Shaping a nanobody against the antitoxin RelB

Our target is a protein from the Microgenomates group annotated as the addiction module antitoxin RelB, and the sequence we use may be just one domain of it.

Target sequence: MATKILFHREVEKDLKKLPKNIRERFFKRVKSIGQNPLSGIPLKGEFEGSRKVRLGDYRIVYQFSAKKKLALVYRIESRQGVYKK

Starting nanobody (VHH) sequence: QVQLQESGGGLVQAGSSLRLACAATGSTSNINYMGWYRQAPGKQRGMVAIILFGGVTNYADSVKGRFTISRDNAKNTVYLQMNSLKPEDTATYYCHAQRYRLRGLDPDADDYWGQGTQVTVSS

The site has a helical side and a strand side. The target's helices offer the hydrophobic Leu15 and Phe27 among the charged Glu12, Lys16, Arg23, Glu24 and Lys28. Its strands contribute Lys4 through Phe7, along with Gln63, Ser65, Leu70 and Leu72, and a loop adds Lys68. At the outset, the binder's CDR2 and nearby framework face the helices, while CDR3 lies over the strands. Numbering runs sequentially along each chain rather than following an antibody scheme.

All the structures and binding effects we discuss are computed, and none is measured in a laboratory. At each step a script makes one or two substitutions in the best design so far, which we call the template, and the variant is compared with it.

We begin in CDR2 with p.Thr57Glu, which leaves predicted binding about the same. The threonine only grazes the target's Phe27, and the glutamate does likewise. This position seems too peripheral for the added charge to find a partner. The starting design remains the template.

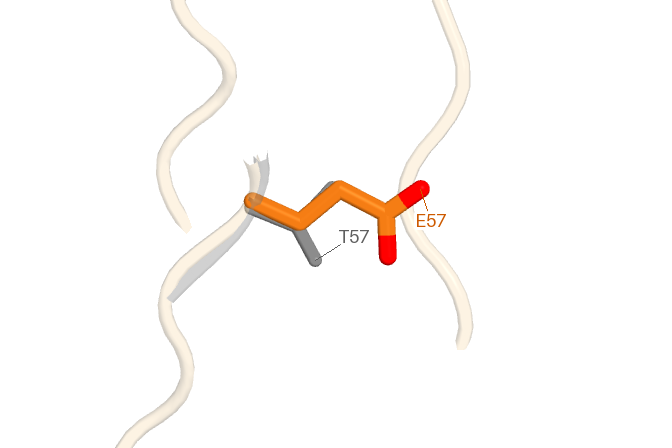
The binder's p.Thr57Glu, with no target residue near enough to draw; in the close-ups, old side chains are gray, new ones orange and target residues blue. Here and below, any dashes link polar atoms that lie close in one sampled model; the description keeps to bonds found in a majority of the models.

Next comes p.Leu105Tyr + p.Pro107Arg in CDR3, and the predicted loss is large. In the template, Leu105 just brushes the target's Gln63, while Pro107 rests on Leu70 and Leu72 and makes a backbone hydrogen bond to Lys68. The variant cannot be placed reliably, so we have no new contacts to read. A flexible, charged arginine may suit those leucines poorly, but the tyrosine could also be responsible. We keep neither.

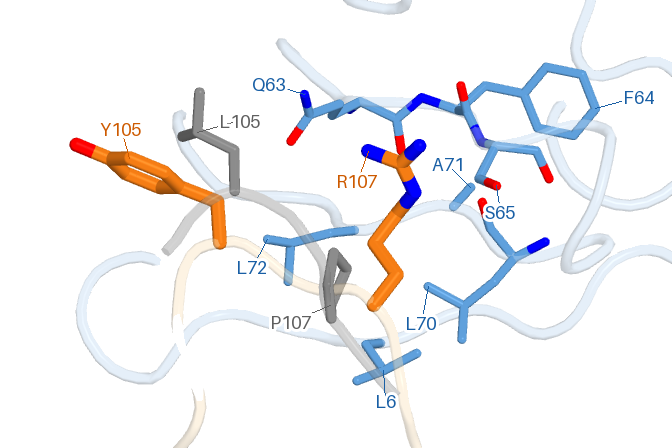
The substitutions p.Leu105Tyr + p.Pro107Arg, overlaid on the template's pose, near target Leu6, Gln63, Ser65, Leu70 and Leu72.

With p.Phe53Asp + p.Val56Leu in CDR2, the nanobody is predicted to bind more tightly. Phe53 has a backbone hydrogen bond to the target's Glu12, whereas Asp53 hardly reaches that residue. Leu56 retains the valine's backbone bond to Glu12 and its packing against Glu12, Leu15, Lys16 and Phe27, and extends to Arg23. Elsewhere, the binder's Asn32 settles against the target's Leu6 and hydrogen bonds to the backbone of Phe7, while Ala109 leaves Leu6. The longer leucine plausibly fills the helical surface better, although we cannot divide the credit. Both substitutions enter the template.

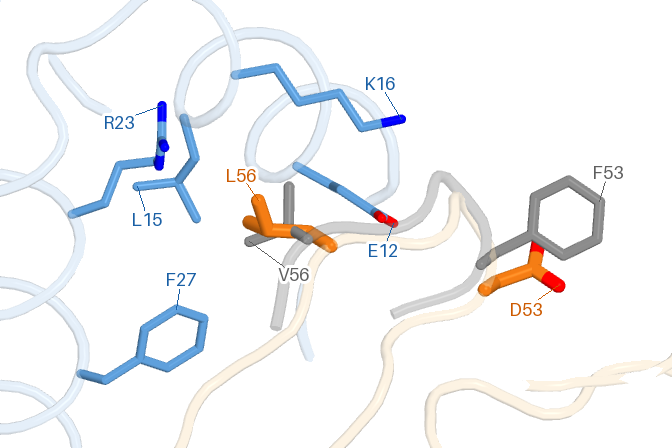
The substitutions p.Phe53Asp + p.Val56Leu with target Glu12, Leu15, Lys16, Arg23 and Phe27.

Back in CDR3, p.Asp106Leu brings a predicted gain. The aspartate forms a salt bridge with the target's Lys68. The leucine instead lies against Gln63, Ser65, Leu70 and Leu72, and its backbone hydrogen bonds to Lys68. The binder's Pro107 loses its own backbone bond to that lysine, and Asp108 supplies a salt bridge to it. The likely advantage is that a nonpolar side chain now covers part of the strand surface while a neighbor looks after the charge. We carry Leu106 forward.

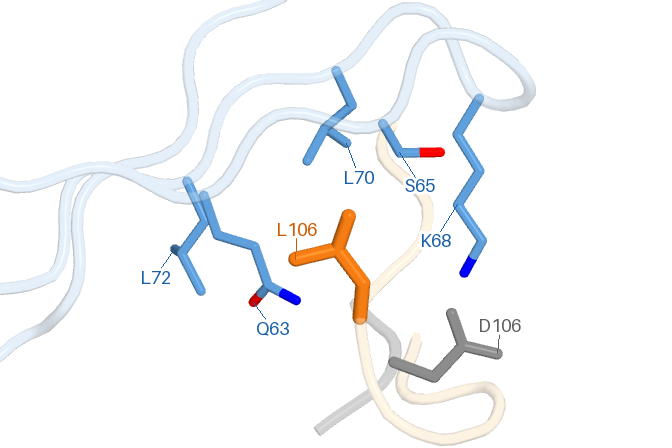
The substitution p.Asp106Leu with target Gln63, Ser65, Lys68, Leu70 and Leu72.

The following step is p.Leu52Ser, which is predicted to bind far more weakly. The binder's Leu52 sits against the target's Phe7, Glu12 and Phe27, spanning the strand and helical sides of the site. With serine, the model finds no convincing arrangement of the complex. A small polar group presumably cannot fill the space beside those aromatic rings, and Leu52 stays.

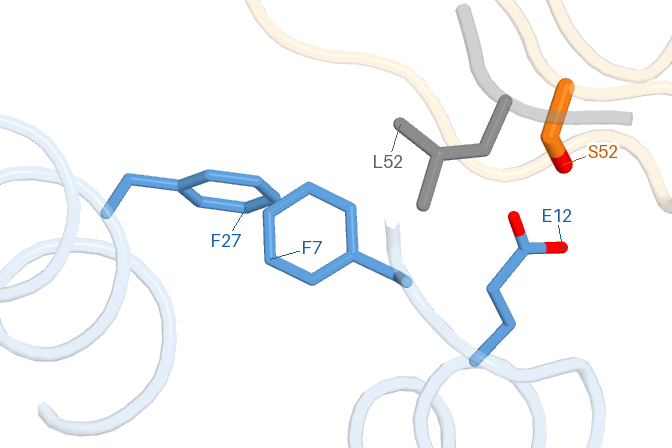
The substitution p.Leu52Ser with target Phe7, Glu12 and Phe27.

For p.Leu52His + p.Pro107Trp, we see a large predicted loss. The template's Leu52 has the contacts just described, and Pro107 by now leans on the target's Leu6. No dependable pose emerges for the variant. Histidine is more polar and differently shaped than leucine, and tryptophan is much bulkier than proline, so either could disturb the fit. The pair is dropped.

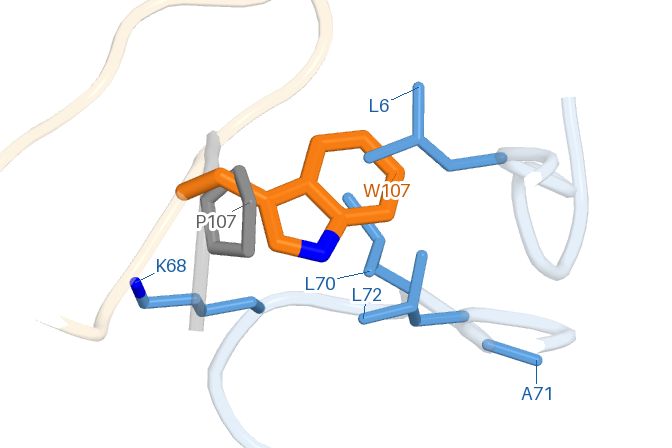
The p.Pro107Trp substitution, overlaid on the template's pose, with target Leu6, Lys68, Leu70, Ala71 and Leu72.

Now we take p.Asn32Ile + p.Asp110Asn, in CDR1 and CDR3 respectively, and predicted binding is much weaker. Asn32 touches the target's Leu6 and hydrogen bonds to the Phe7 backbone, while Asp110 is only on the fringe of Lys4. The variant's placement is uncertain. Isoleucine has no side-chain group for hydrogen bonding, which makes it a natural suspect, but the lost charge at 110 is not tested separately. The template is unchanged.

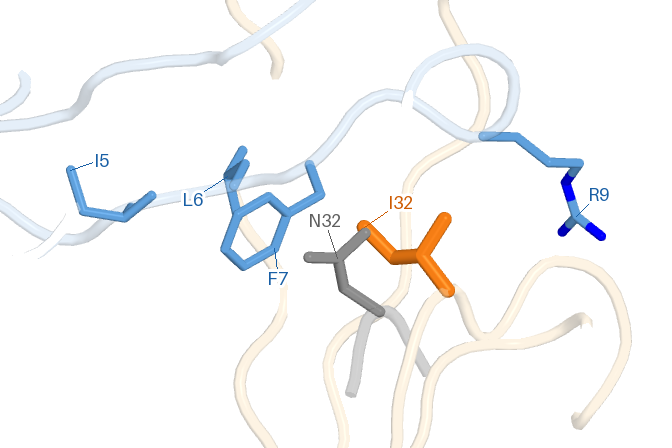
The p.Asn32Ile substitution with target Ile5, Leu6, Phe7 and Arg9.

Making p.Gln98Glu in CDR3 gives a variant predicted to bind more tightly. The glutamine hydrogen bonds to the backbone of the target's Ile5, while the glutamate merely skims Lys4, Ile5 and Leu6. The new contacts appear elsewhere: the binder's Tyr33 now bonds to the Ile5 backbone, and Ala109 nestles against Lys4 and Leu6. Since Glu98 forms no salt bridge, the benefit seems indirect, perhaps because replacing glutamine lets other residues settle onto the strand. This variant becomes the template.

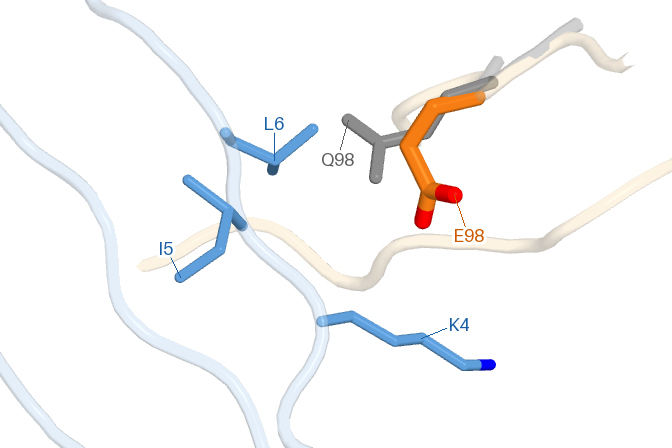
The substitution p.Gln98Glu with target Lys4, Ile5 and Leu6.

With p.Leu106Ile, there is no appreciable change in predicted binding. Isoleucine keeps the contacts with the target's Gln63 and Ser65 and the backbone bond to Lys68. It also presses against Lys68, but gives up the leucine's packing with Leu70 and Leu72. Nonpolar bulk of this size apparently matters more here than its exact branching. We stay with Leu106.

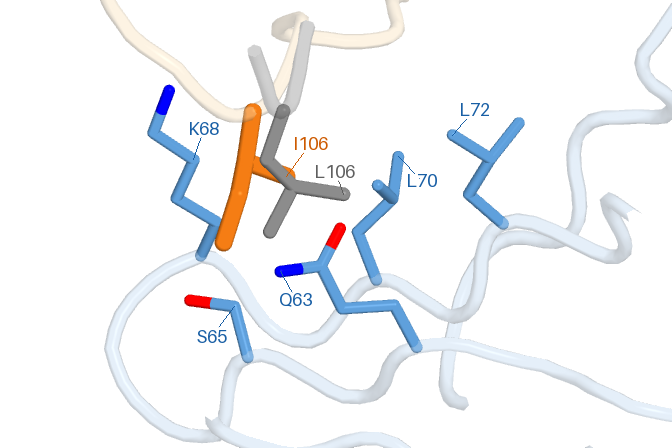
The substitution p.Leu106Ile with target Gln63, Ser65, Lys68, Leu70 and Leu72.

In CDR1, p.Asn32Asp produces a large predicted loss. Asparagine's contact with the target's Leu6 and its bond to the Phe7 backbone give way to a complex the model cannot settle. Aspartate has nearly the same shape, but it is charged and its side chain cannot donate a hydrogen bond. That suggests the neutral amide matters, which would also fit the earlier isoleucine variant. Asn32 is retained.

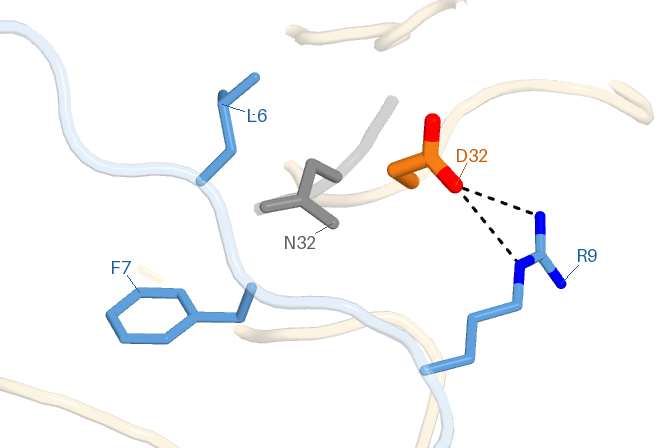
The substitution p.Asn32Asp with target Leu6, Phe7 and Arg9.

Then p.Glu98Ile is predicted to bind about as well as the template. Like glutamate, isoleucine makes only glancing contact with the target's Ile5 and Leu6, and it no longer approaches Lys4. Farther away, the binder's Lys64 is no longer close to the like-charged Lys28 of the target, without evident benefit. An uncharged residue serving equally well supports the idea that the earlier predicted gain owes more to losing glutamine than to adding charge. Glu98 stays in place.

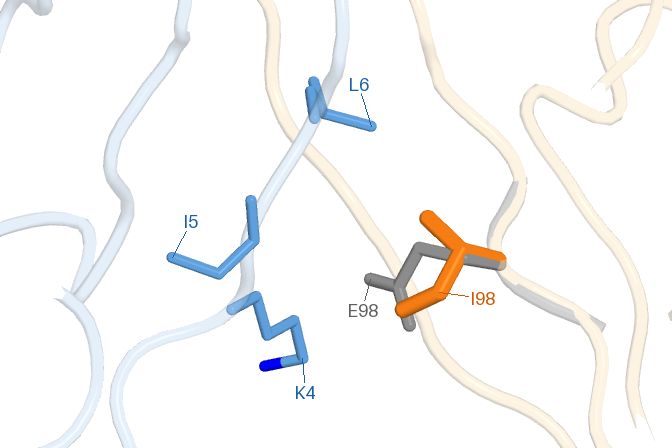
The substitution p.Glu98Ile with target Lys4, Ile5 and Leu6.

The CDR3 pair p.Tyr100Arg + p.Asp111Val is predicted to bind more weakly. Arginine lies against the target's Leu6, as tyrosine does. Valine preserves the aspartate's packing with Lys4 but cannot form its salt bridge, and the binder's Asp108 picks up a bridge to that lysine. Glu98 replaces Tyr33 in bonding to the Ile5 backbone, Pro107 regains its backbone bond to Lys68, and Leu106 slips away from Gln63 and Ser65. The new contacts do not appear to make up for the old ones, though we cannot say which substitution costs more. Neither is adopted.

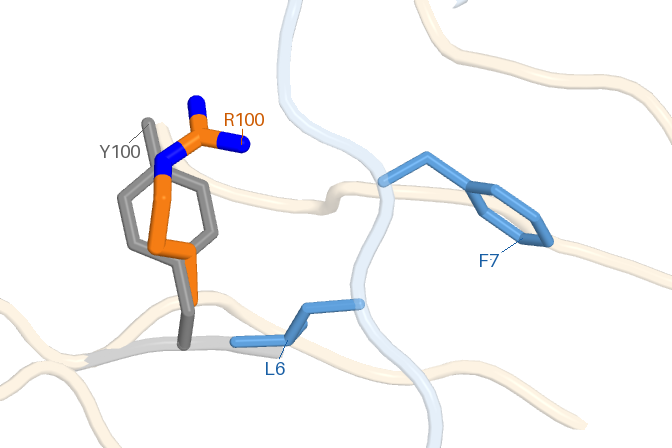
The p.Tyr100Arg substitution with target Leu6 and Phe7.

For p.Glu98Pro, the prediction is far weaker binding. Glu98 has so little contact with the target's Lys4, Ile5 and Leu6 that lost contacts hardly explain this, and the variant yields no trustworthy pose. Because isoleucine is tolerated, the probable cause lies in the binder's own backbone: proline restricts its angles and removes an amide hydrogen at the base of CDR3. We keep the glutamate.

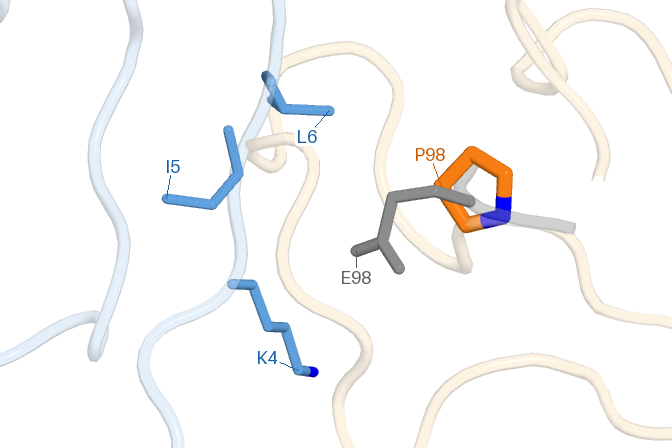
The substitution p.Glu98Pro, overlaid on the template's pose, with target Lys4, Ile5 and Leu6.

Combining p.Asn32Ser + p.Gly54Ser leads to a large predicted loss. In the template, Asn32 engages the target's Leu6 and Phe7, and the backbone of Gly54 in CDR2 hydrogen bonds to Glu12 and Lys16. The model cannot position the variant with confidence. Serine may be too short to stand in for asparagine, or it may disturb a turn that needs glycine, and this step cannot distinguish the two. Both are set aside.

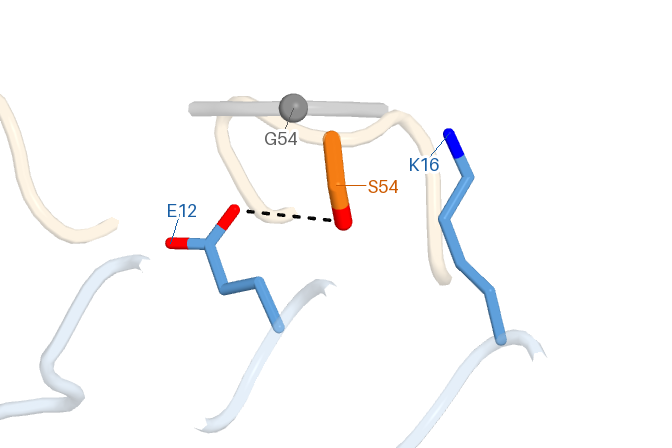
The p.Gly54Ser substitution with target Glu12 and Lys16.

With p.Asp108Ala in CDR3, the nanobody is predicted to bind much more weakly. Asp108 lies alongside the target's Lys68 and forms a salt bridge with it, and the alanine variant has no well-defined placement. With leucine at 106, this aspartate is the lysine's remaining acidic partner, so removing it probably unfastens that end of the loop. The template keeps Asp108.

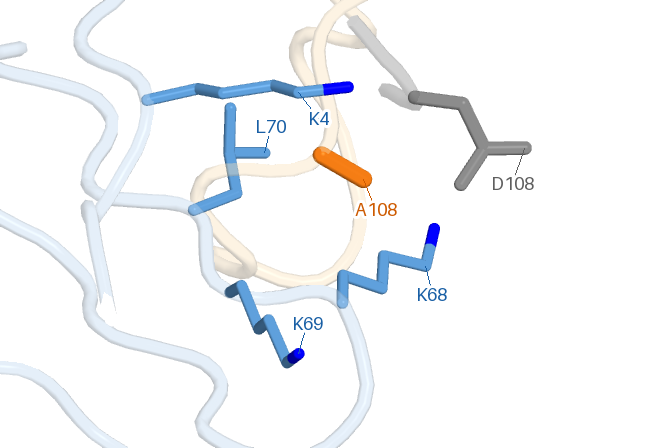
The substitution p.Asp108Ala, overlaid on the template's pose, with target Lys4, Lys68, Lys69 and Leu70.

A large predicted loss follows from p.Tyr33Val + p.Asp53His, in CDR1 and CDR2. Tyr33 bonds to the target's Ile5 backbone and rests against Phe7, whereas Asp53 is at the very edge of Glu12. The variant's pose is unreliable. Valine has neither the reach nor the hydroxyl of tyrosine, making it the likelier cause, although the histidine cannot be cleared. We carry neither forward.

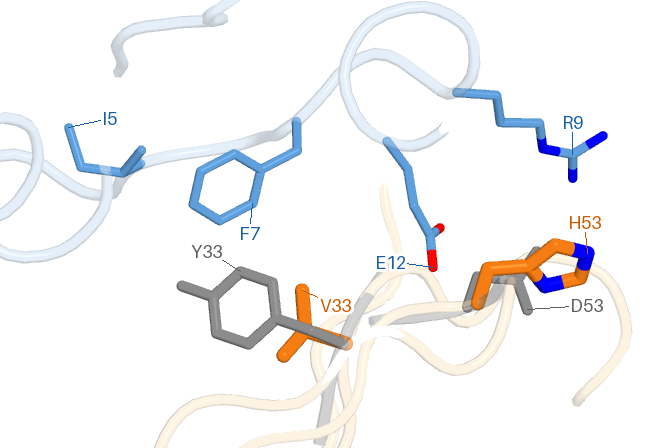
The substitutions p.Tyr33Val + p.Asp53His with target Ile5, Phe7, Arg9 and Glu12.

Under p.Gly54His, predicted binding becomes far weaker. The glycine's backbone bonds to the target's Glu12 and Lys16, and with histidine we get no credible complex to inspect. This substitution stands alone, so position 54 itself is sensitive. Taken with the serine variant, it suggests that the turn needs glycine's small size or backbone freedom to lie close to the helix. Gly54 remains.

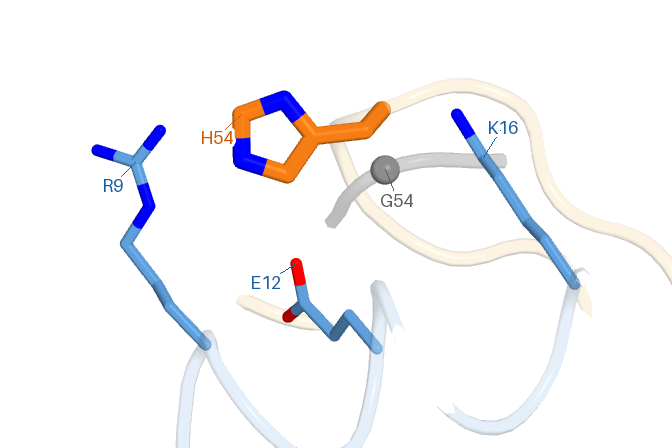
The substitution p.Gly54His with target Arg9, Glu12 and Lys16.

The best design overall therefore carries p.Phe53Asp + p.Val56Leu + p.Gln98Glu + p.Asp106Leu. It is predicted to bind far more tightly than the starting nanobody, and its interface is modelled with confidence.

Final sequence: QVQLQESGGGLVQAGSSLRLACAATGSTSNINYMGWYRQAPGKQRGMVAIILDGGLTNYADSVKGRFTISRDNAKNTVYLQMNSLKPEDTATYYCHAERYRLRGLLPDADDYWGQGTQVTVSS

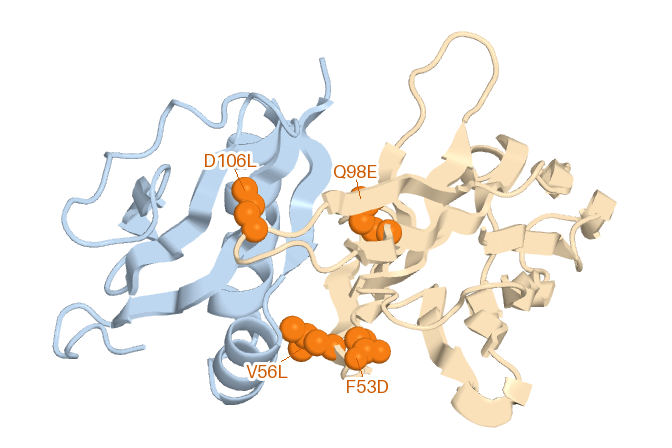
The whole final complex, with the target pale blue, the binder pale orange and side chains that differ from the start as orange spheres.

So what does this target want from a binder? On the helical side, the predictions favor a hydrophobic CDR2 surface, with Ile50, Leu52 and Leu56 gathered around the target's Phe27 and Leu52 also reaching Phe7. Leu56 is supported only in combination with Asp53. They also favor glycine at 54, in a turn whose backbone at positions 54 to 56 bonds to Glu12. The framework's Asp61 and Lys64 pair with the target's Lys28 and Glu24, though neither is tested by substitution.

On the strand side, the predictions favor a neutral amide at binder position 32 and tyrosine at 33, bonding to the target's backbone at Phe7 and Ile5, while Tyr100, Pro107 and Ala109 cover Leu6. Position 106 does well with leucine or isoleucine, and 108 with an aspartate facing Lys68. Asp111 answers Lys4, although its value, like that of Tyr33, Tyr100 and Pro107, is only tested in paired substitutions. There is some freedom at 57, and 98 accepts glutamate or isoleucine. What the predictions advise against is a small polar residue at 52, a negative charge at 32, added bulk at 54, proline at 98, and taking away the acid that holds Lys68.